# Mutating a minibinder against an anti-sigma B factor antagonist

Our target is the anti-sigma B factor antagonist from Micromonospora.

Here is the target sequence: MDRSDPSVPVVRVGGDLAYASAAPLRAEVDRLLAERPRALVLDFGDLLFLDSTGLSVIVHAWREGQHAGTTIELRAVPRFLATILDMTGVTGLLQRPPADGRPGQPASGSTASA

And here is the starting binder: SPEYEPYKDDVSIILDLILDRAEAAKKKSQGKKELFVSVNRAIFDSALKYGGARDQADYDRFIELAKEVLAN

Co-folded model of the target and the binder:
């Protein structure tokens, strides 16, 4: 959608996202998250194949997004990817919002809960 | 392999999530249990291809849980 907004970068993920091809995406995700954007969009409209290593990069993006305060958004998810996300349970993982979304109040810092 | 190292923690999260879901599914499976097993076996198969002994143990556990899922 708004590809020009630097606070919401969009990464196009196409072809195979698997062991032999996952490293560039992982590196790009790390680079973009270091800027702590409001959100990071992974666009899968051209994705053709995924294995466990590829899936791990999606989980990595979500986990590191939690640390950065960045919302991870999946866009244009093809049916086969939606099935993998549902059957593995990753869909439920990705639907957890970061730290309630209130600015300046990370969940661990403001609640003092163990 | 050292090239797998960057992925190990997140693959482990995925495999643990699958095992938890397989445990739940063997008790309360509904339709799509064959799709559940086939998709998650493929994820385990690809993880085992690159992993060590830990991934083999997780694979063996998943296979046992999958037998229970398909039996119900």
């Amino acid at each position: 959608m708004d590809r020009s907004d630097p606070s919401v970068p969009v990464v196009r993920v196409g072809g195979d996202l698997a062991y032999a091809s996952a490293a560039p995406l992982r590196a790009e995700v790390d680079r973009l998250l270091a800027e702590r954007p409001r959100a990071l969009v992974l666009d899968f409209g051209d994705l053709l194949f995924l294995d466990s290593t590829g899936l791990s990069v999606i989980v990595h993006a979500w986990r590191e997004g939690q640390h950065a305060g960045t919302t991870i958004e999946l866009r244009a998810v093809p049916r086969f990817l939606a099935t993998i996300l549902d059957m593995t349970g990753v869909t439920g993982l990705l639907q957890r919002p970061p730290a309630d979304g209130r600015p300046g109040q990370p969940a661990s810092g403001s609640t003092a809960s163990a | 392999s050292p090239e797998y190292e960057p992925y190990k923690d997140d693959v482990s999260i995925i495999l643990d999530l699958i095992l938890d879901r397989a445990e739940a599914a063997k008790k309360k499976s509904q339709g799509k249990k064959e799709l559940f097993v086939s998709v998650n076996r493929a994820i385990f198969d690809s993880a085992l291809k690159y992993g060590g002994a830990r991934d083999q143990a997780d694979y063996d556990r998943f296979i046992e849980l999958a037998k229970e899922v398909l039996a119900n």

Nothing here comes from an assay: the structures and the effects on binding are all a model's predictions.

## Trial 1: Leucine in place of Asp10, glycine in place of Ala47

With leucine in place of the binder's Asp10 and glycine in place of its Ala47, the predicted interaction loses a great deal of strength against the parent sequence, our best design so far. Asp10 lies against the target's Ser56, Val59 and His60 and forms a salt bridge with its Arg63, while Ala47 makes a backbone hydrogen bond to target Ser52. Leucine cannot form that bridge, and glycine tends to loosen helices. The variant has no reliable placement, so either could be responsible.

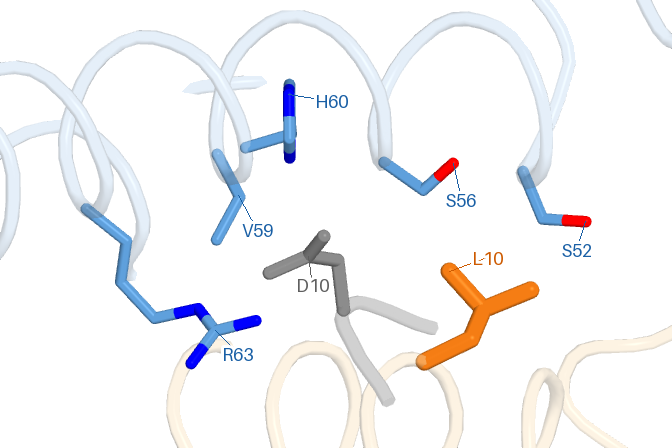
Leucine in place of Asp10, overlaid on the parent's pose, with the old side chain gray, the new one orange, and target Ser52, Ser56, Val59, His60 and Arg63 blue. Dashes in these pictures mark polar contacts in a single prediction; some don't hold up in repeat predictions, and the text doesn't count them.

## Trial 2: Leucine in place of Ile14, histidine in place of Ile43

Honestly, this double mutant looks like a big step backward in the model. In the parent sequence, Ile14 nestles against target Leu55, Ser56 and Val59, and Ile43 rests on target Ser52. We get no trustworthy new contacts, but leucine branches differently and histidine brings a polar ring, so either might spoil a close fit.

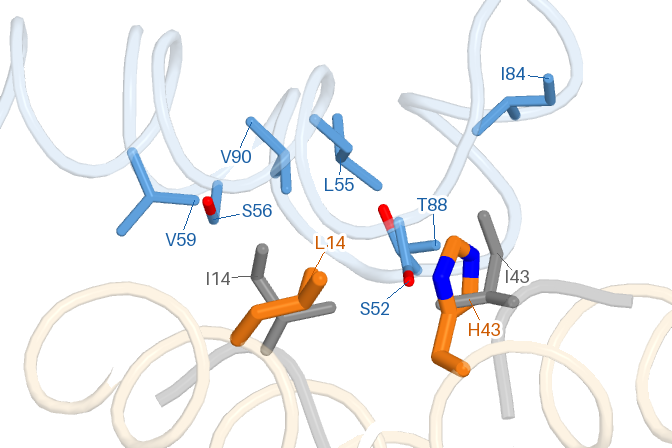
Leucine in place of Ile14 and histidine in place of Ile43, with target Ser52, Leu55, Ser56, Val59, Ile84, Thr88 and Val90.

## Trial 3: Threonine in place of Asp10, arginine in place of Asn40

Should the binder carry these mutations, its affinity is predicted to fall steeply. Binder Asn40 hydrogen-bonds to the backbone of target Met87 and leans on target Thr88. Arginine may be too long for that job, and threonine gives up the salt bridge. With the complex now uncertain, we cannot divide the blame.

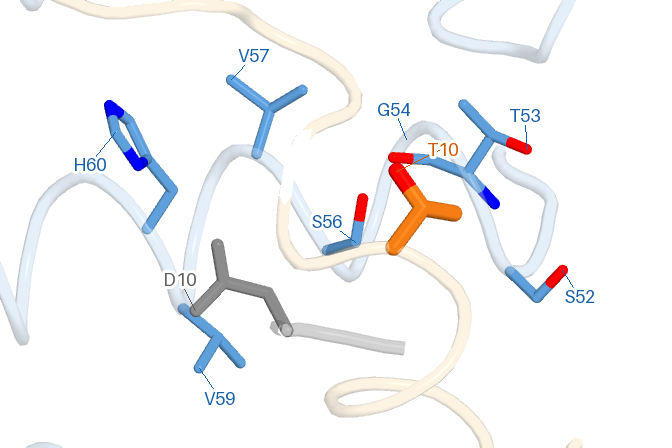
Threonine in place of Asp10, overlaid on the parent's pose, among target residues including Ser56, Val59 and His60.

## Trial 4: Glutamine in place of Asp10, tyrosine in place of Leu17

A quick pass on this pair: it seems to hurt predicted binding badly. Binder Leu17 covers target Thr88, Gly89 and Val90, where a tyrosine ring might be cramped. Glutamine keeps position 10 polar but has no charge to offer target Arg63. Both ideas are inferences, since the model finds no convincing arrangement.

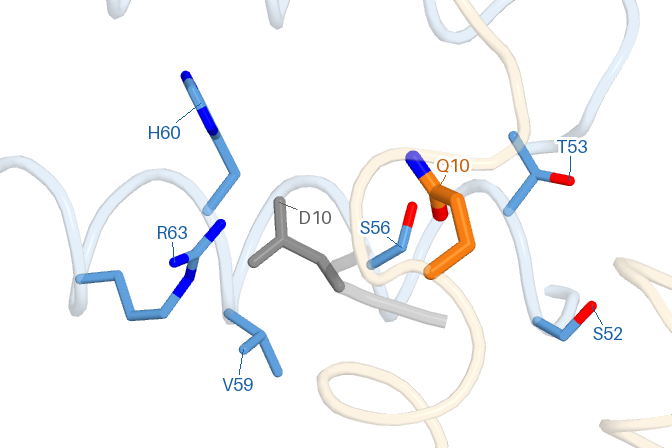
Glutamine in place of Asp10, overlaid on the parent's pose, near target Ser56, Val59, His60 and Arg63.

## Trial 5: Valine in place of Asp10

The modelled interaction made by this variant is far weaker than that of the parent sequence. Now we have position 10 changed by itself, and that is enough to leave the docking in doubt. Valine removes the charge that pairs with target Arg63 and puts a branched, greasy group beside target Ser56 and His60. The lost salt bridge is a likely cause.

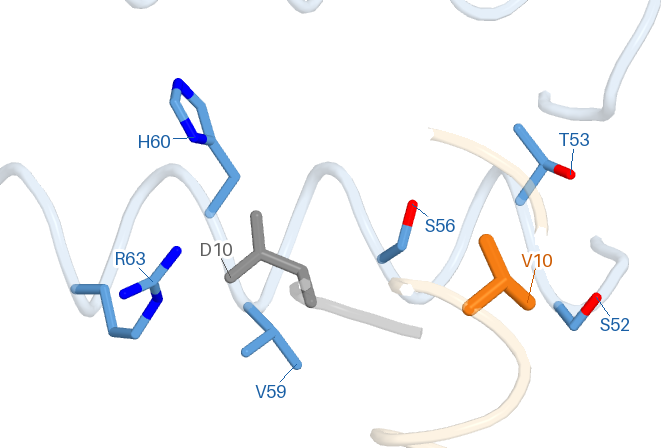
Valine in place of Asp10, overlaid on the parent's pose, with target Ser52, Thr53, Ser56, Val59, His60 and Arg63.

## Trial 6: Tryptophan in place of Ile14

Frankly, the prediction for this mutant looks like a major setback. Target Leu55 and Val59 make hydrophobic company for the binder's isoleucine, yet with tryptophan no dependable complex emerges. Being hydrophobic is apparently not enough, and the large ring probably exceeds the available space.

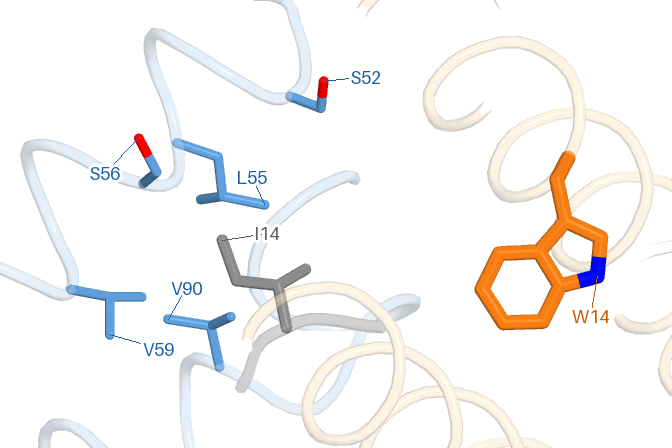
Tryptophan in place of Ile14, overlaid on the parent's pose, with target Ser52, Leu55, Ser56, Val59 and Val90.

## Trial 7: Tyrosine in place of Ser1, arginine in place of Leu35

Give the binder these two mutations, and its affinity is expected to fall. Binder Ser1 only grazes target Tyr19, whereas the new tyrosine settles against it. Arginine keeps leucine's neighbours, target Thr83 and Met87. So the contacts alone don't explain the loss, though a charged side chain may suit that methionine less well.

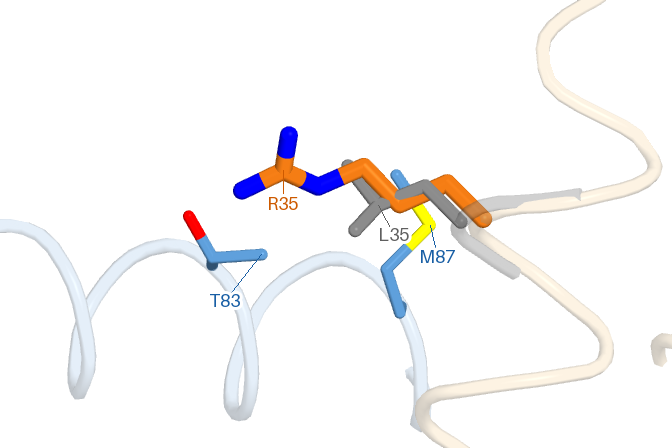
Arginine in place of Leu35, with target Thr83 and Met87.

## Trial 8: Glycine in place of Ala47

A quick look at this glycine on its own: it seems to damage computed binding severely. Binder Ala47 bonds to target Ser52 through its backbone, which glycine also has, but the model can no longer seat the binder reliably. Perhaps the added flexibility unsettles the helix that presents this bond.

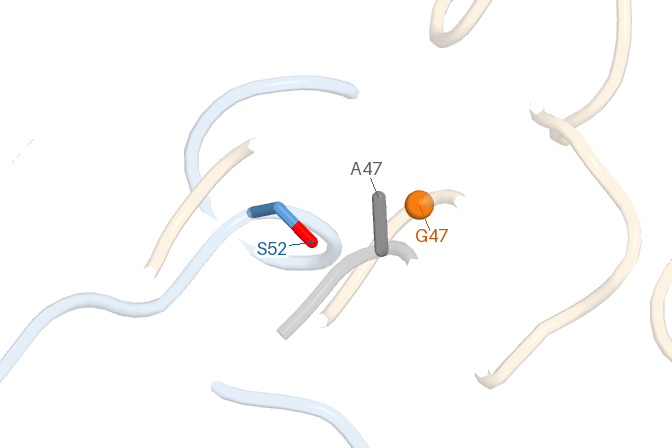
Glycine in place of Ala47, with target Ser52.

## Trial 9: Leucine in place of Ile18

This variant's predicted interaction loses much of the strength of the parent sequence. Binder Ile18 sits against target Thr88, and we have no credible picture of where leucine goes. Notice that these side chains are isomers, alike in size and greasiness. That points to shape, either at the interface or within the binder's own fold.

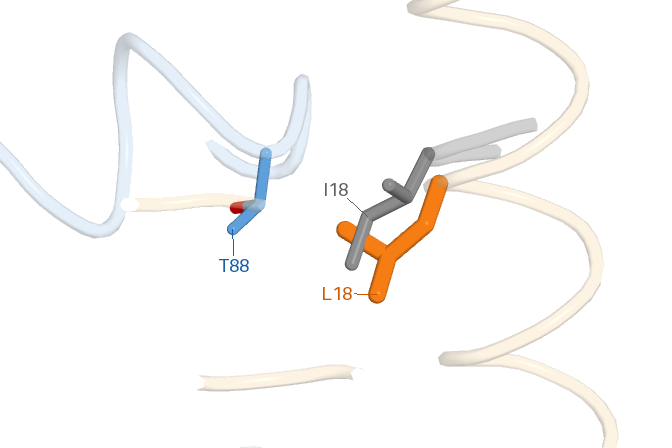
Leucine in place of Ile18, with target Thr88.

## Trial 10: Valine in place of Asp10, methionine in place of Leu35

Honestly, this mutant looks like a long step backward as modelled. Methionine is a plausible substitute for leucine against target Thr83 and Met87, but the binder's position is too uncertain to check. Valine, which cannot bridge to target Arg63, is already very costly alone, so we learn only that methionine doesn't rescue it.

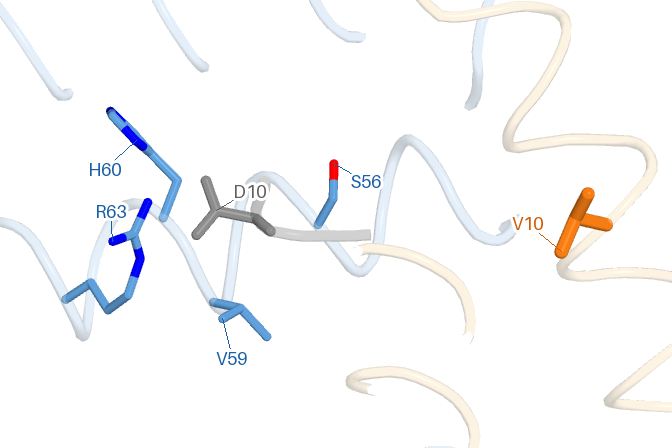
Valine in place of Asp10, overlaid on the parent's pose, with target Ser56, Val59, His60 and Arg63.

## Trial 11: Isoleucine in place of Lys32, lysine in place of Ile43

Should the binder take on both mutations, its computed affinity drops sharply. Lys32, in a binder loop, just brushes target Met87, while binder Ile43 presses on target Ser52. A charge in place of that closer, nonpolar contact seems the likelier problem, although we have neither a single mutant nor a reliable complex to show it.

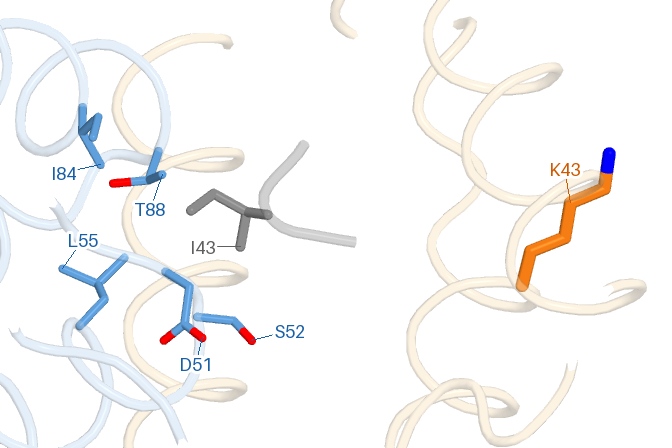
Lysine in place of Ile43, overlaid on the parent's pose, with target Asp51, Ser52, Leu55, Ile84 and Thr88.

## Trial 12: Isoleucine in place of Asp10, lysine in place of Asn40

A quick read on these mutations: they seem very harmful to predicted binding. Isoleucine forfeits the salt bridge to target Arg63, and lysine may overshoot the backbone of target Met87, where asparagine makes its hydrogen bond. No clear binding mode survives, and we cannot separate the two effects.

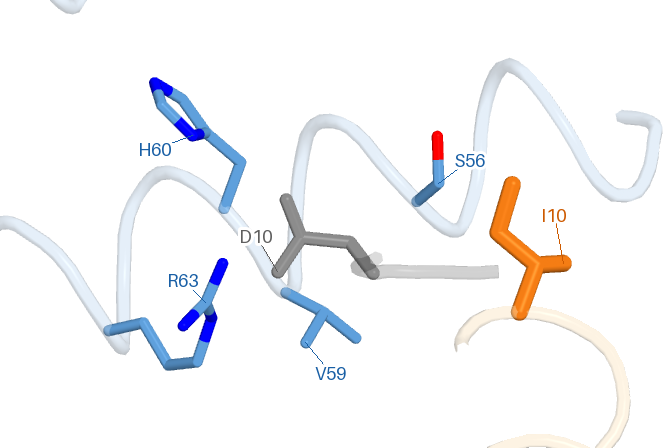
Isoleucine in place of Asp10, overlaid on the parent's pose, with target Ser56, Val59, His60 and Arg63.

## Trial 13: Glutamine in place of Asn40, phenylalanine in place of Tyr50

The interaction computed for this variant falls far short of the parent sequence. Glutamine lengthens the side chain that reaches the backbone of target Met87, and phenylalanine strips the hydroxyl from the ring lying on target Tyr19. A displaced amide is one possible explanation, but the new contacts are unresolved and the hydroxyl could matter too.

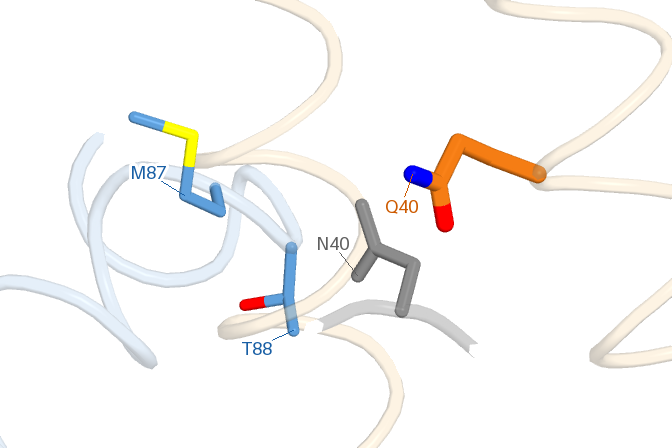
Glutamine in place of Asn40, overlaid on the parent's pose, with target Met87 and Thr88.

## Trial 14: Lysine in place of Glu64

Frankly, this mutant looks like an improvement in the model. Position 64 is on the binder's third helix, and neither residue makes lasting contact with the target, so contacts don't explain the gain. Reversing the charge might ease the electrostatics of an acidic binder. We carry Lys64 forward in the new parent sequence.

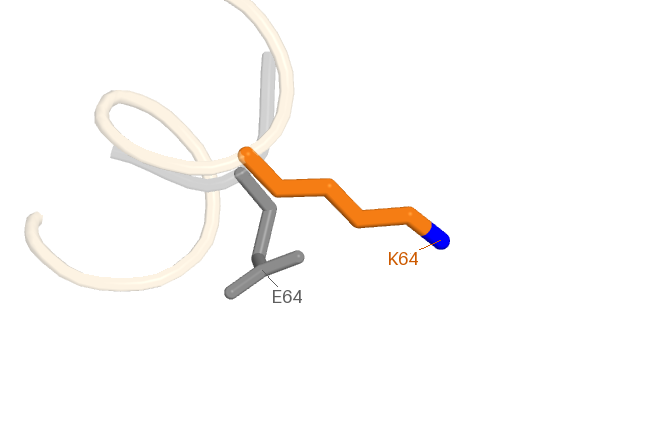
Lysine in place of Glu64, with no target residue near enough to draw.

## Trial 15: Lysine in place of Asn40, arginine in place of Tyr50

Put these mutations into the binder, and its affinity is predicted to plunge. Asparagine's bond to the backbone of target Met87 and tyrosine's contact with target Tyr19 would now depend on long, flexible, positive side chains. Either might be a poor substitute, and the model cannot settle on a complex.

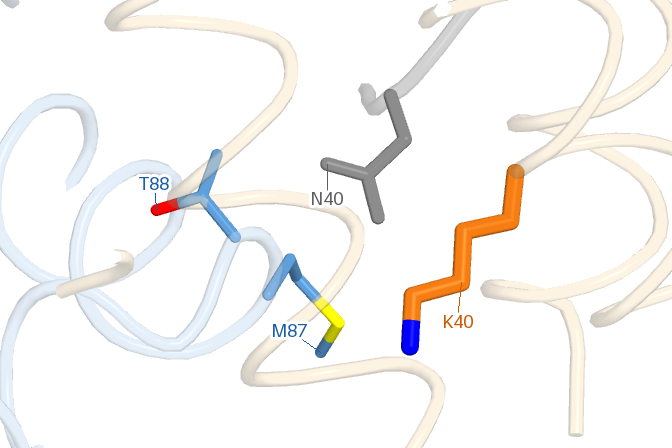
Lysine in place of Asn40, overlaid on the parent's pose, with target Met87 and Thr88.

## Trial 16: Alanine in place of Pro6, phenylalanine in place of Ile18

A quick pass on this combination: it seems to weaken modelled binding greatly. Binder Pro6 rests against target Arg26 and makes a backbone hydrogen bond to it. Alanine loses the proline ring, while phenylalanine adds bulk by target Thr88, where even leucine fares badly. That makes position 18 a suspect, though we lack a dependable structure.

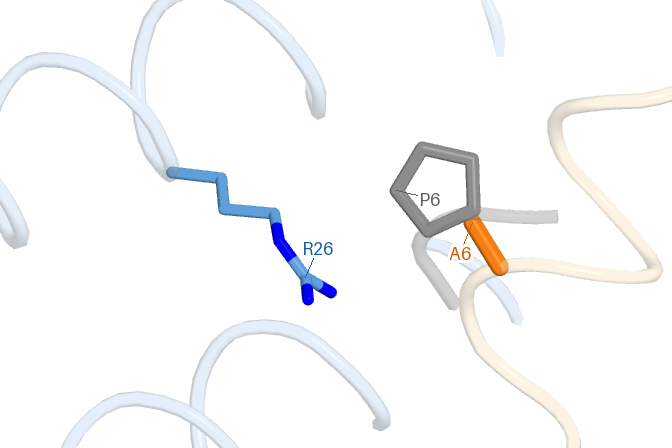
Alanine in place of Pro6, with target Arg26.

## Trial 17: Serine in place of both Ile18 and Leu35

The double-serine variant makes a much weaker predicted interaction than the parent sequence. Binder Ile18 meets target Thr88, and binder Leu35 meets target Thr83 and Met87. Small, polar serines probably leave that patch poorly covered, but the placement is unreliable and neither mutation is tested alone.

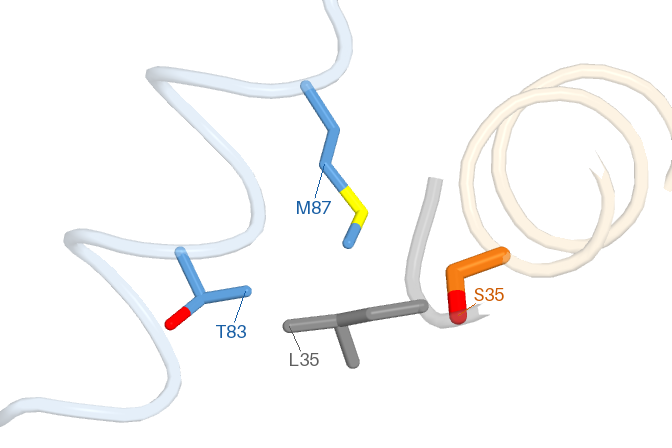
Serine in place of Leu35, with target Thr83 and Met87.

## Trial 18: Asparagine in place of Asp16

Honestly, the prediction for this mutant looks like a step forward. Position 16, on the binder's first helix, has no consistent target partner before or after. Elsewhere, binder Lys32 loses its contact with target Met87, which hardly explains a gain. Removing another negative charge may be what helps. Asn16 joins Lys64 in the parent sequence.

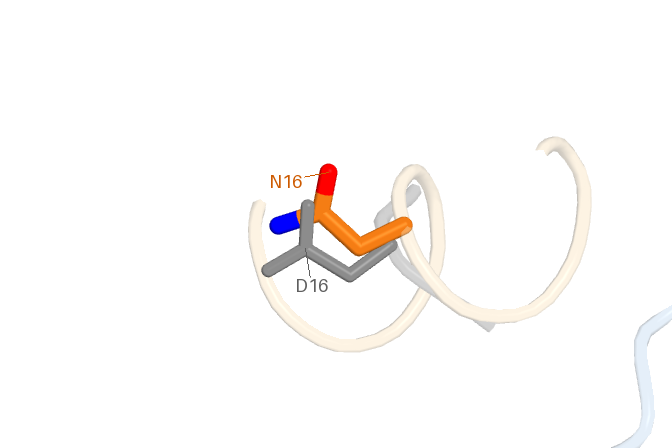
Asparagine in place of Asp16, with no target residue near enough to draw.

## Trial 19: Histidine in place of Tyr50, isoleucine in place of Asp55

Should the binder carry this pair, its affinity is expected to rise. Histidine lies against target Tyr19 as tyrosine does, so a ring remains there. Position 55, on the binder's third helix, has no persistent target contact either way, though once again an acid disappears. We cannot credit either mutation separately, and we keep both.

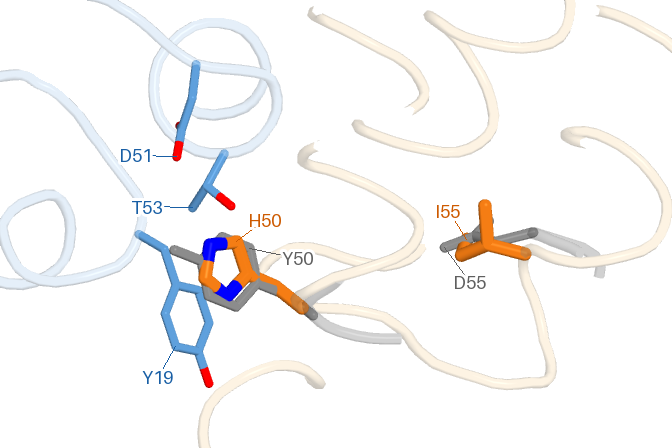
Histidine in place of Tyr50 and isoleucine in place of Asp55, with target Tyr19, Asp51 and Thr53.

## The resulting design and what the target wants

Our best design has asparagine in place of Asp16, histidine in place of Tyr50, isoleucine in place of Asp55 and lysine in place of Glu64. It is predicted to bind far better than the start, with a confidently modelled interface.

Here is its sequence: SPEYEPYKDDVSIILNLILDRAEAAKKKSQGKKELFVSVNRAIFDSALKHGGARIQADYDRFIKLAKEVLAN

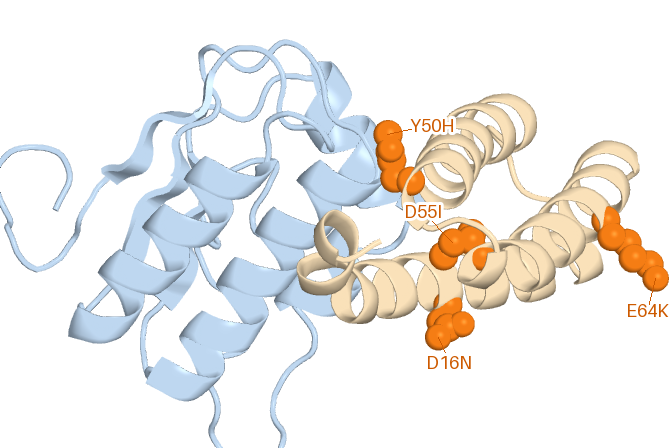
The whole final complex, with the target pale blue, the binder pale orange, and side chains that differ from the start as orange spheres.

So what do the predictions favor? On the binder's first helix, they favor aspartate at position 10, facing target Arg63, and isoleucines at 14 and 18, against target Leu55, Val59 and Thr88. On its second helix, they favor alanine over glycine at 47, beside target Ser52. A single mutation supports each of these preferences.

Paired mutations suggest, less firmly, keeping the binder's short Asn40 amide at the backbone of target Met87, along with its nonpolar Pro6, Leu17, Leu35 and Ile43. Histidine or tyrosine at binder position 50 can lie against target Tyr19. The binder's Tyr4, Tyr7, Phe36 and Val39 also supply packing, and its Tyr7, Arg21 and Ser46 hydrogen-bond to the target backbone, but no trial tests them.

The predictions argue against neutralizing binder Asp10, reshaping or enlarging the interface isoleucines, and bringing long positive side chains into close contacts. Every predicted gain leaves the central contacts largely intact and removes an acid away from the interface, so that direction is worth exploring, even though the reason remains uncertain.